# Side-chain choices in a minibinder for a response regulatory domain-containing protein

The target is a response regulatory domain-containing protein from Cyanobacteriota.

Target sequence: MVVDDHESVLSGTVDILRKNYPRAEFITAINANNTLEQVTSLQPDLIVMDLSIPEGLGMNARPDNGIKLLKILMEKYPHLNIVVQSAHVRTLIRIRLDIDSHKGGFTIADKSLSTQEMLTRVDWALQGLTHTKDISRIHSGLEVKPEWLKVLTLAFEEGLQDKSIAEKMCISERMVRHYWSKLQDALNVYPEEGKNIRIQTEMQAREKGLID

Starting binder sequence: SRAERLEREARGVLMHGLSGAALERLFRNYREAIRRGDRALSERYERAFEKAPELADEDGELSDPDAEEIRDEVARLLREANADARPRIYVRSN

Every structure here, and the effect of every replacement, comes from computational prediction rather than measurement.

## Design 1: Leu78→Phe/Arg86→Phe

The binder's Leu78, in helix 4, rests against target Gln127, and its loop residue Arg86 lies near the like-charged target Arg23. Do two phenylalanines make the binder stickier in the prediction?

Result: No, it is predicted to be far less sticky. No reliable complex emerges, so contacts cannot show which replacement is responsible. The starting binder remains the best design so far.

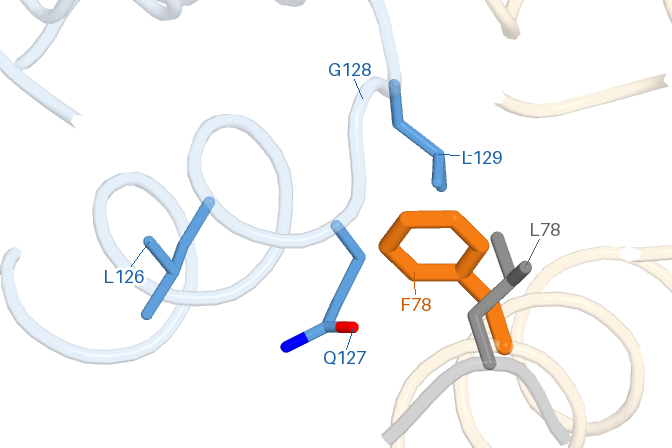
Binder Leu78→Phe beside target Gln127 and Leu129, with the old side chain gray, the new one orange and target residues blue. Each close-up shows one of several predicted models, with close polar atoms joined by dashes; only those that persist from model to model count as bonds in the text.

## Design 2: Arg71→Gln/Ala75→Ser/Tyr90→His

In binder helix 4, Arg71 covers target Trp124, Leu129 and His131, while Ala75 grazes that region. Tyr90, in the binder's strand, packs against target residues including Ile27, Pro44 and Ile47 and hydrogen-bonds to Gln38. Is predicted binding preserved in this variant?

Result: No, predicted binding is greatly reduced, and the binder's placement becomes uncertain. Polar replacements may suit these largely nonpolar patches poorly.

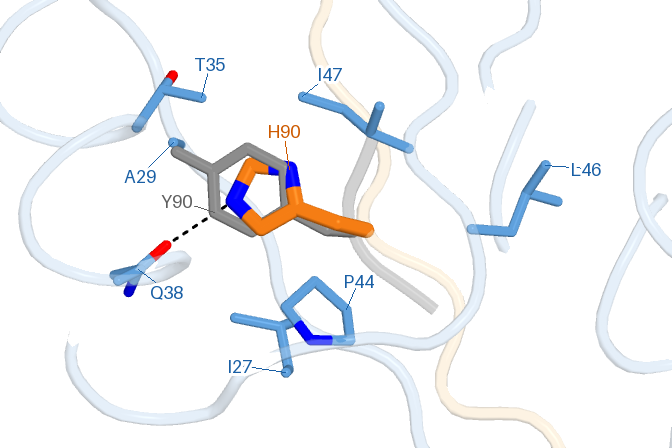
Binder Tyr90→His among target Ile27, Gln38, Pro44 and Ile47.

## Design 3: Ser19→Gln/Arg86→Leu

The binder's loop residue Ser19 hydrogen-bonds to the target backbone at Lys103 and Gly128, and binder Arg86 neighbours target Arg23. Can you say whether this pair raises predicted binding?

Result: It doesn't; it lowers predicted binding sharply. No convincing arrangement is found. Glutamine may be too long for serine's niche, though Arg86→Leu could also be responsible.

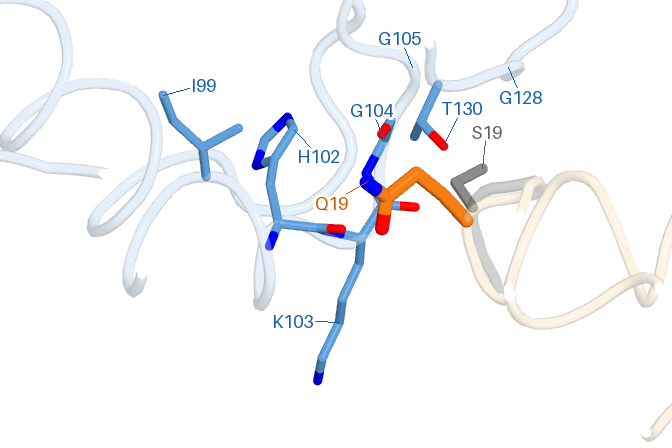
Binder Ser19→Gln near target Lys103, Gly104 and Gly128.

## Design 4: Leu78→Lys/Arg79→Leu

Both binder residues touch target Gln127 from helix 4, and Arg79 also forms a salt bridge with target Asp123. Do these replacements reduce predicted affinity?

Result: Yes, they greatly reduce predicted affinity, leaving no dependable pose. Leucine cannot make the salt bridge, which is one plausible cost.

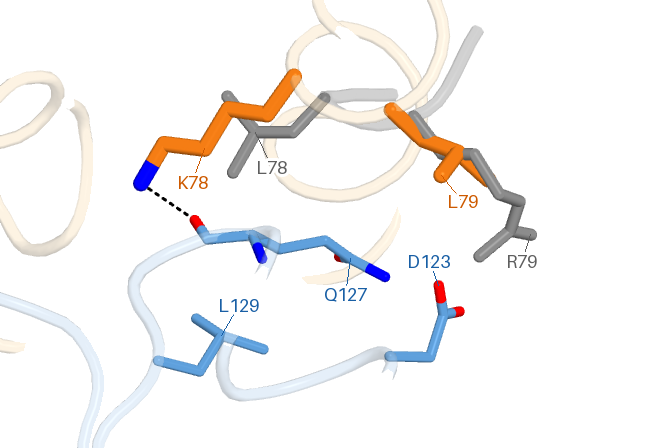
Binder Leu78→Lys/Arg79→Leu opposite target Asp123, Gln127 and Leu129.

## Design 5: Arg71→Leu/Tyr90→Leu

Binder Arg71 lies on the target's Trp124 patch, and binder Tyr90 on the patch around target Ile27 and Ile47. Do two leucines make the modelled binder stickier?

Result: Yes, it is predicted to be far stickier, and this becomes the best design so far. Binder Leu71 still meets target Trp124, Leu129 and His131. Binder Leu90 keeps target Ile27, Pro44 and Ile47 and the backbone hydrogen bonds, but loses the hydrogen bond to Gln38. Compact hydrophobic side chains probably fit these surfaces without the cost of burying polar groups, although neither leucine is tested alone.

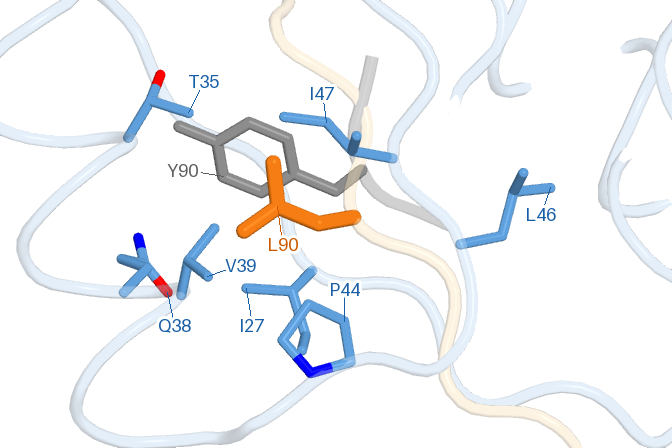
Binder Tyr90→Leu among target Ile27, Gln38, Pro44 and Ile47.

## Design 6: Leu78→Glu/Arg88→Glu

Binder Leu78 sits by target Gln127. Arg88, in the binder's strand, forms a salt bridge with target Glu25 and hydrogen-bonds to the backbone of target Leu42. Is predicted binding preserved with two glutamates?

Result: No, predicted binding is greatly reduced, with no trustworthy complex. Glutamate at binder position 88 probably repels target Glu25 and Asp45. Design 5 stays the best design so far.

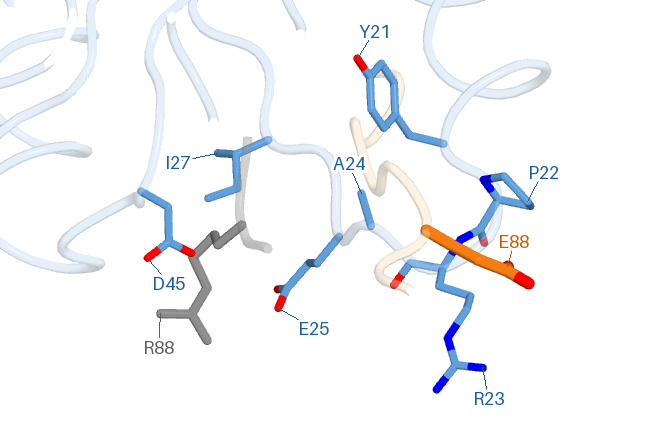
Binder Arg88→Glu near target Glu25, Ile27 and Asp45.

## Design 7: Gly12→Asn/Arg92→Lys

Gly12, in binder helix 1, grazes target Ile171. The binder's strand residue Arg92 packs against target Ala29, Ile30, Met49 and Ile53 and pairs with Asp50. Would you say these replacements raise predicted binding?

Result: They don't; they lower predicted binding. Binder Lys92 packs similarly but lacks the salt bridge, and binder Asn12 makes no lasting contact. Either replacement could be responsible.

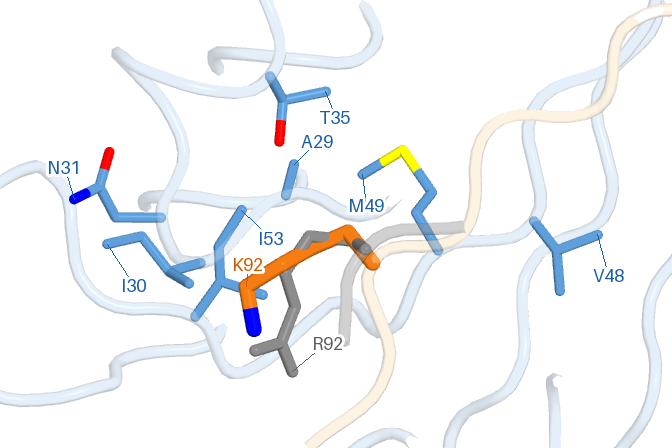
Binder Arg92→Lys beside target Ala29, Ile30, Met49 and Ile53.

## Design 8: Gly12→Ile/Glu68→Gln/Asp84→Gln

Glu68, in binder helix 4, leans on target Trp124. The binder's Gly12 and loop residue Asp84 only brush target Ile171 and Arg23, respectively. Does this trio reduce expected affinity?

Result: Yes, expected affinity falls steeply. Binder Gln68 and Gln84 keep their predecessors' contacts, and Ile12 finds no steady partner. The contacts do not explain so large a loss.

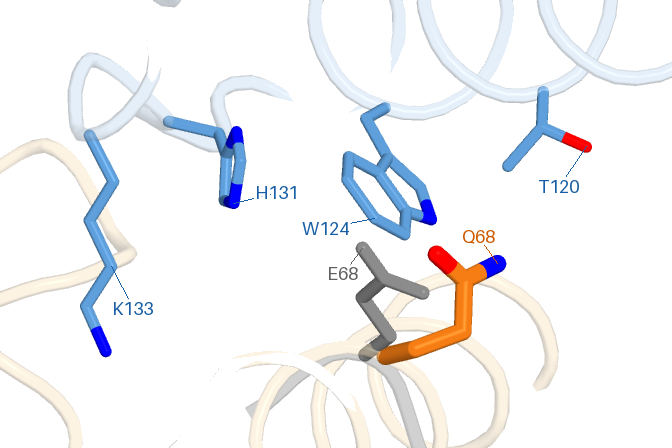
Binder Glu68→Gln near target Thr120, Trp124 and Lys133.

## Design 9: Arg79→Ala/Asp84→Gly

Binder Arg79 pairs with target Asp123, while binder Asp84 lies just within reach of target Arg23. Does trimming both make the binder stickier in the prediction?

Result: No, it is predicted to be much less sticky. Binder Ala79 makes a backbone hydrogen bond to target Gln127, but the salt bridge is gone. That loss may matter, and glycine may also loosen the loop.

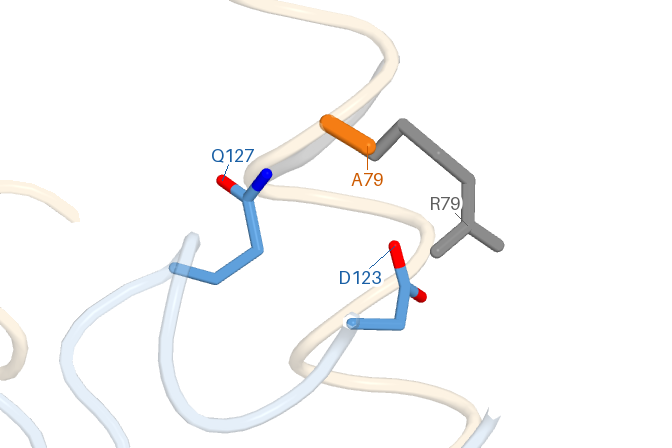
Binder Arg79→Ala opposite target Asp123 and Gln127.

## Design 10: Arg88→Tyr/Leu90→Trp/Val91→Tyr

Along the binder's strand, Arg88 pairs with target Glu25, Leu90 meets target Ile27 and Ile47, and Val91 touches target Val14. Is predicted binding preserved with three aromatic rings here?

Result: No, predicted binding is severely reduced, and the binder has no clear position. The rings may be too bulky to let the strand pair with the target's backbone.

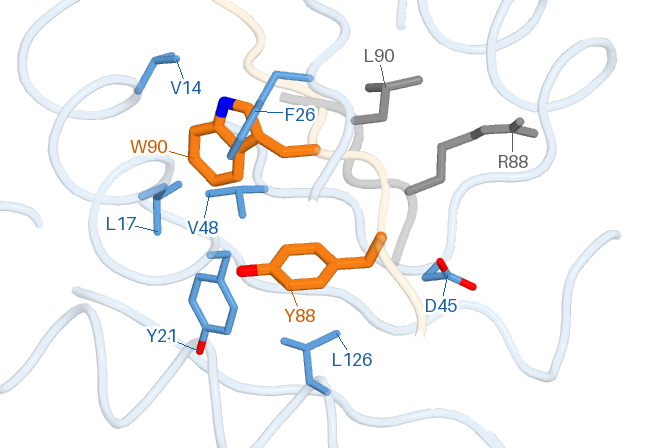
Binder Arg88→Tyr/Leu90→Trp with target Val14, Phe26, Asp45 and Val48.

## Design 11: Arg8→Trp/Glu58→Phe

Arg8, in binder helix 1, has no regular target partner, whereas the binder's loop residue Glu58 touches target His178 and makes a backbone hydrogen bond to it. Can you say whether these replacements raise computed binding?

Result: They don't; they lower computed binding. Binder Trp8 reaches target Cys170, but binder Phe58 loses target His178. The new packing apparently fails to make up for the released loop.

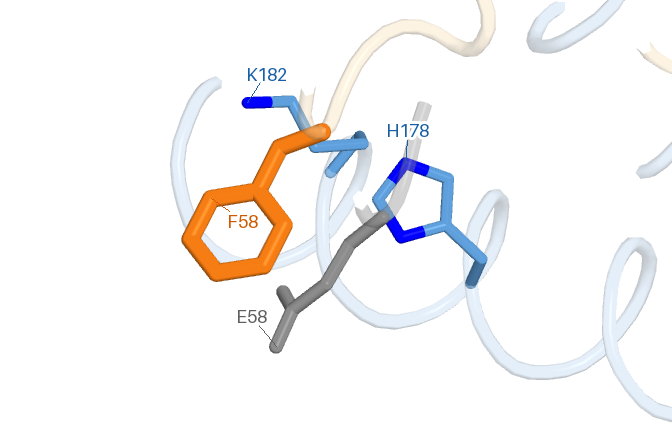
Binder Glu58→Phe near target His178 and Lys182.

## Design 12: Arg79→Asp/Asp84→Gly

Binder Arg79 offers a positive charge to target Asp123, and binder Asp84 skims target Arg23. Does this pair reduce predicted affinity?

Result: Yes, it reduces predicted affinity drastically, and no reliable pose remains. Design 9 differs only in having alanine at position 79 and retains a pose, which suggests that aspartate repels target Asp123.

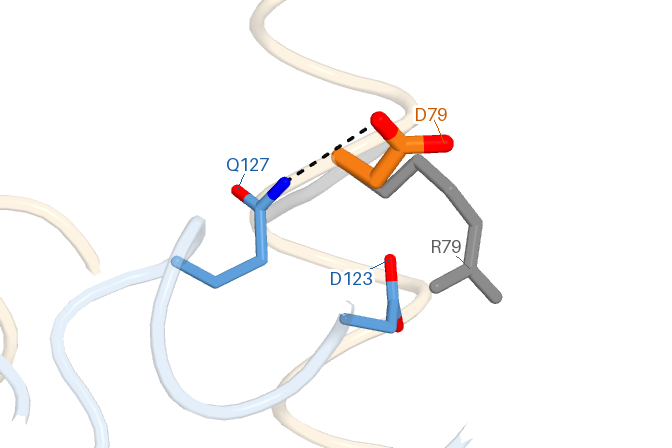
Binder Arg79→Asp with target Asp123 and Gln127.

## Design 13: Asp84→Glu/Val91→Asn

Binder Asp84 hardly reaches target Arg23. Binder Val91 packs against target Val14 while its backbone pairs with target Ile27 and Ala29. Do these replacements make the modelled binder stickier?

Result: No, it is predicted to be far less sticky, and the complex is poorly defined. Asparagine probably puts a polar amide in a hydrophobic site, though the loop replacement may contribute.

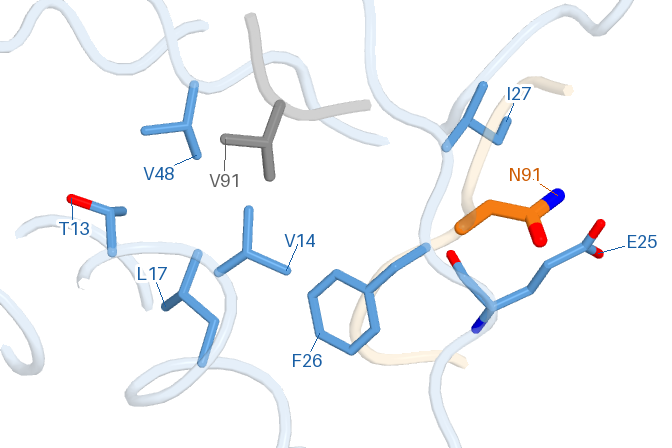
Binder Val91→Asn near target Val14, Leu17, Phe26 and Val48.

## Design 14: Asp59→Ser/Glu68→Gly/Arg88→Glu

The binder's loop residue Asp59 hydrogen-bonds to target His178, its Glu68 touches target Trp124, and its Arg88 pairs with target Glu25. Is predicted binding preserved in this variant?

Result: No, predicted binding is greatly reduced, with no credible placement. Charge reversal at position 88 is again a suspect, and glycine may destabilize helix 4.

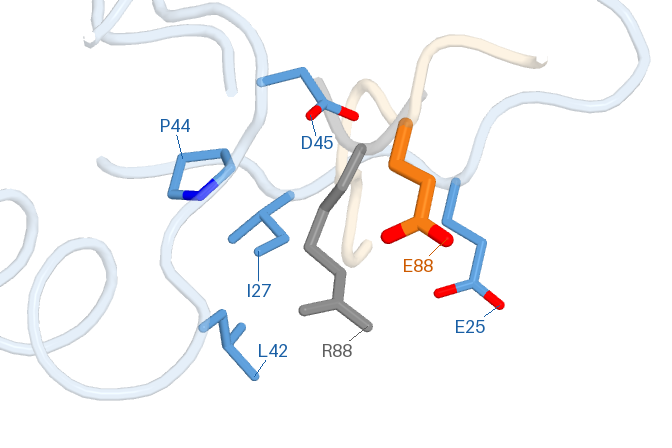
Binder Arg88→Glu with target Glu25, Leu42 and Asp45.

## Design 15: Arg11→Ser/Glu61→Gly/Ala85→Tyr

Arg11, in binder helix 1, rests on target Cys170. The binder's loop residues Glu61 and Ala85 lightly touch target Lys145 and Arg23, respectively. Would you say this trio raises predicted binding?

Result: It doesn't; it lowers predicted binding. Binder Tyr85 hydrogen-bonds to target Asp45, and binder Asp84 pairs with target Arg23. However, binder positions 11 and 61 disengage, and Asp64 loses its salt bridge to target Lys133. These losses seem to outweigh the gains.

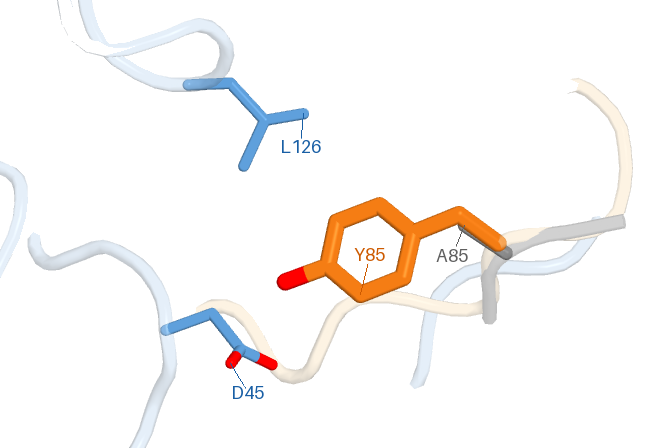
Binder Ala85→Tyr beside target Asp45 and Leu126.

## Design 16: Ala67→Glu/Glu68→Arg/Arg92→Ala

In binder helix 4, Ala67 makes no steady contact and Glu68 touches target Trp124. In the strand, binder Arg92 pairs with target Asp50. Do these replacements reduce predicted affinity?

Result: No, they raise predicted affinity, and all three join the two leucines in the best design so far. Binder Glu67 forms a salt bridge with target Lys133 and hydrogen-bonds to target His131. Binder Arg68 keeps target Trp124 and adds a hydrogen bond to target Thr120. Binder Ala92 loses the salt bridge but pairs its backbone with target Val48 and Asp50. The helix's new polar contacts may explain the gain, but no replacement is isolated.

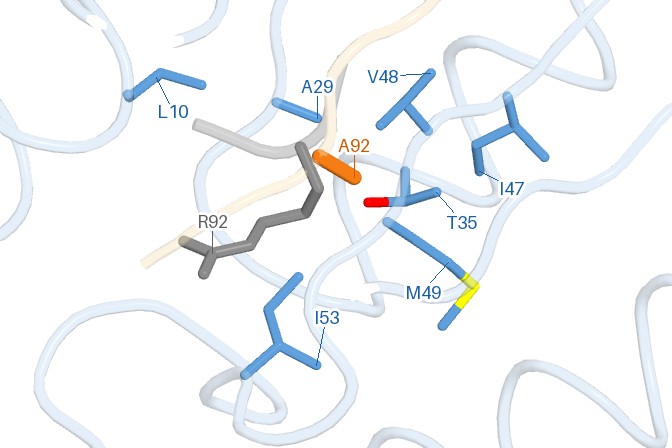
Binder Arg92→Ala among target Thr35, Val48 and Met49.

## Design 17: Leu18→Asn/Leu62→Gln/Pro87→Asn

In the binder's loops, Leu18 lies against target Leu129, Leu62 makes a backbone hydrogen bond to target Lys133, and Pro87 nestles against target Ala24, Asp45 and Leu126. Do three amides make the binder stickier in the prediction?

Result: No, it is predicted to be less sticky than Design 16. Binder Asn18 and Gln62 scarcely reach the target, Asn87 packs only against target Leu126, and binder Gly17 and Ser19 lose backbone pairing. Nonpolar side chains probably help seat these loops.

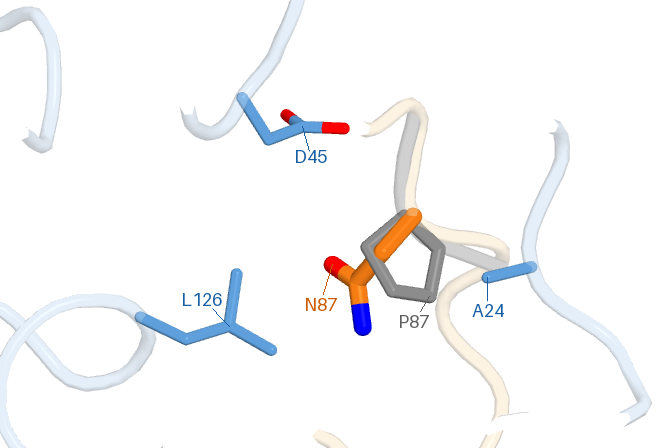
Binder Pro87→Asn near target Ala24, Asp45 and Leu126.

## Design 18: Gly17→Ile/Leu18→Met

Gly17, ending binder helix 1, pairs its backbone with target Thr130, and binder Leu18 touches target Leu129. Is predicted binding preserved in this variant?

Result: Predicted binding is preserved and improved, so both replacements are kept. Both contacts persist. Binder Leu71 regains target His131 and binder Val74 meets target Leu129, although hydrogen bonds to target Lys103 and Gln127 are lost. The pair may tighten the surrounding hydrophobic packing.

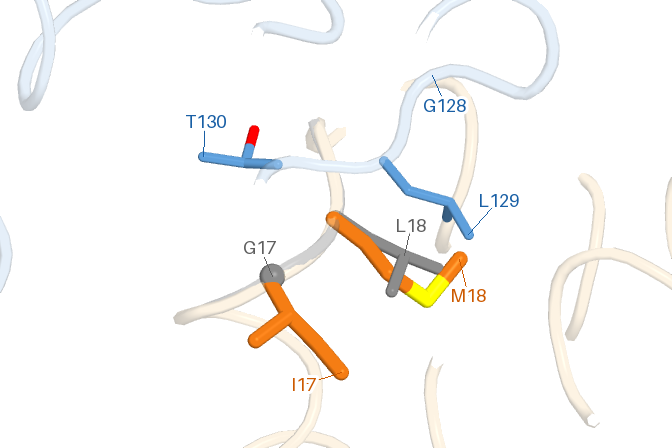
Binder Gly17→Ile/Leu18→Met beside target Gly128, Leu129 and Thr130.

## What this target wants from a binder

Design 18 is the best overall, with far stronger predicted binding than the start. It carries Gly17→Ile/Leu18→Met/Ala67→Glu/Glu68→Arg/Arg71→Leu/Tyr90→Leu/Arg92→Ala.

Final binder sequence: SRAERLEREARGVLMHIMSGAALERLFRNYREAIRRGDRALSERYERAFEKAPELADEDGELSDPDEREILDEVARLLREANADARPRILVASN

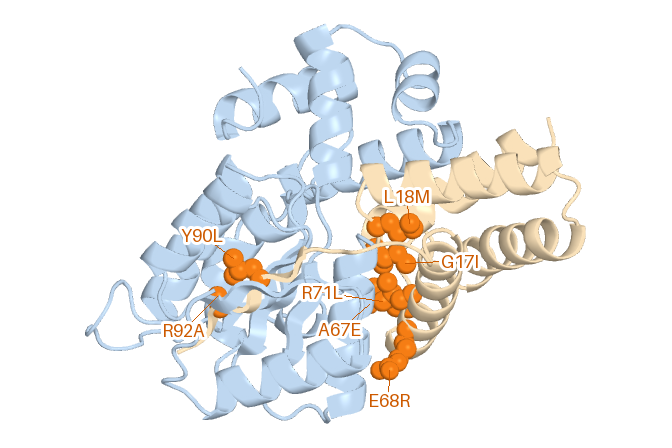
The final complex, with the target pale blue, the binder pale orange and side chains that differ from the start as orange spheres.

The predictions favor a binder strand whose backbone pairs with target Glu25 to Ala29 on one side and Asp45 to Asp50 on the other. Along this stretch they favor binder Pro87, a positive Arg88 facing target Glu25, and compact nonpolar side chains at positions 89 to 92.

At the target's Trp124 and Leu129 patch, they favor hydrophobic binder residues such as Met18 and Leu71, with Ile17 and Ser19 pairing to the nearby target backbone. Complementary charges surround it: binder Asp64 and Glu67 face target Lys133, and binder Arg79 faces target Asp123. Farther off, binder Glu58 and Asp59 hold target His178.

The predictions disfavor acidic residues at binder positions 79 and 88, crowding the strand with aromatic rings, and polar amides at nonpolar contacts. Every design that replaces binder Gly12, Leu78, Asp84 or Arg86 also fares worse. Because replacements always come in groups, each single-position preference remains an inference.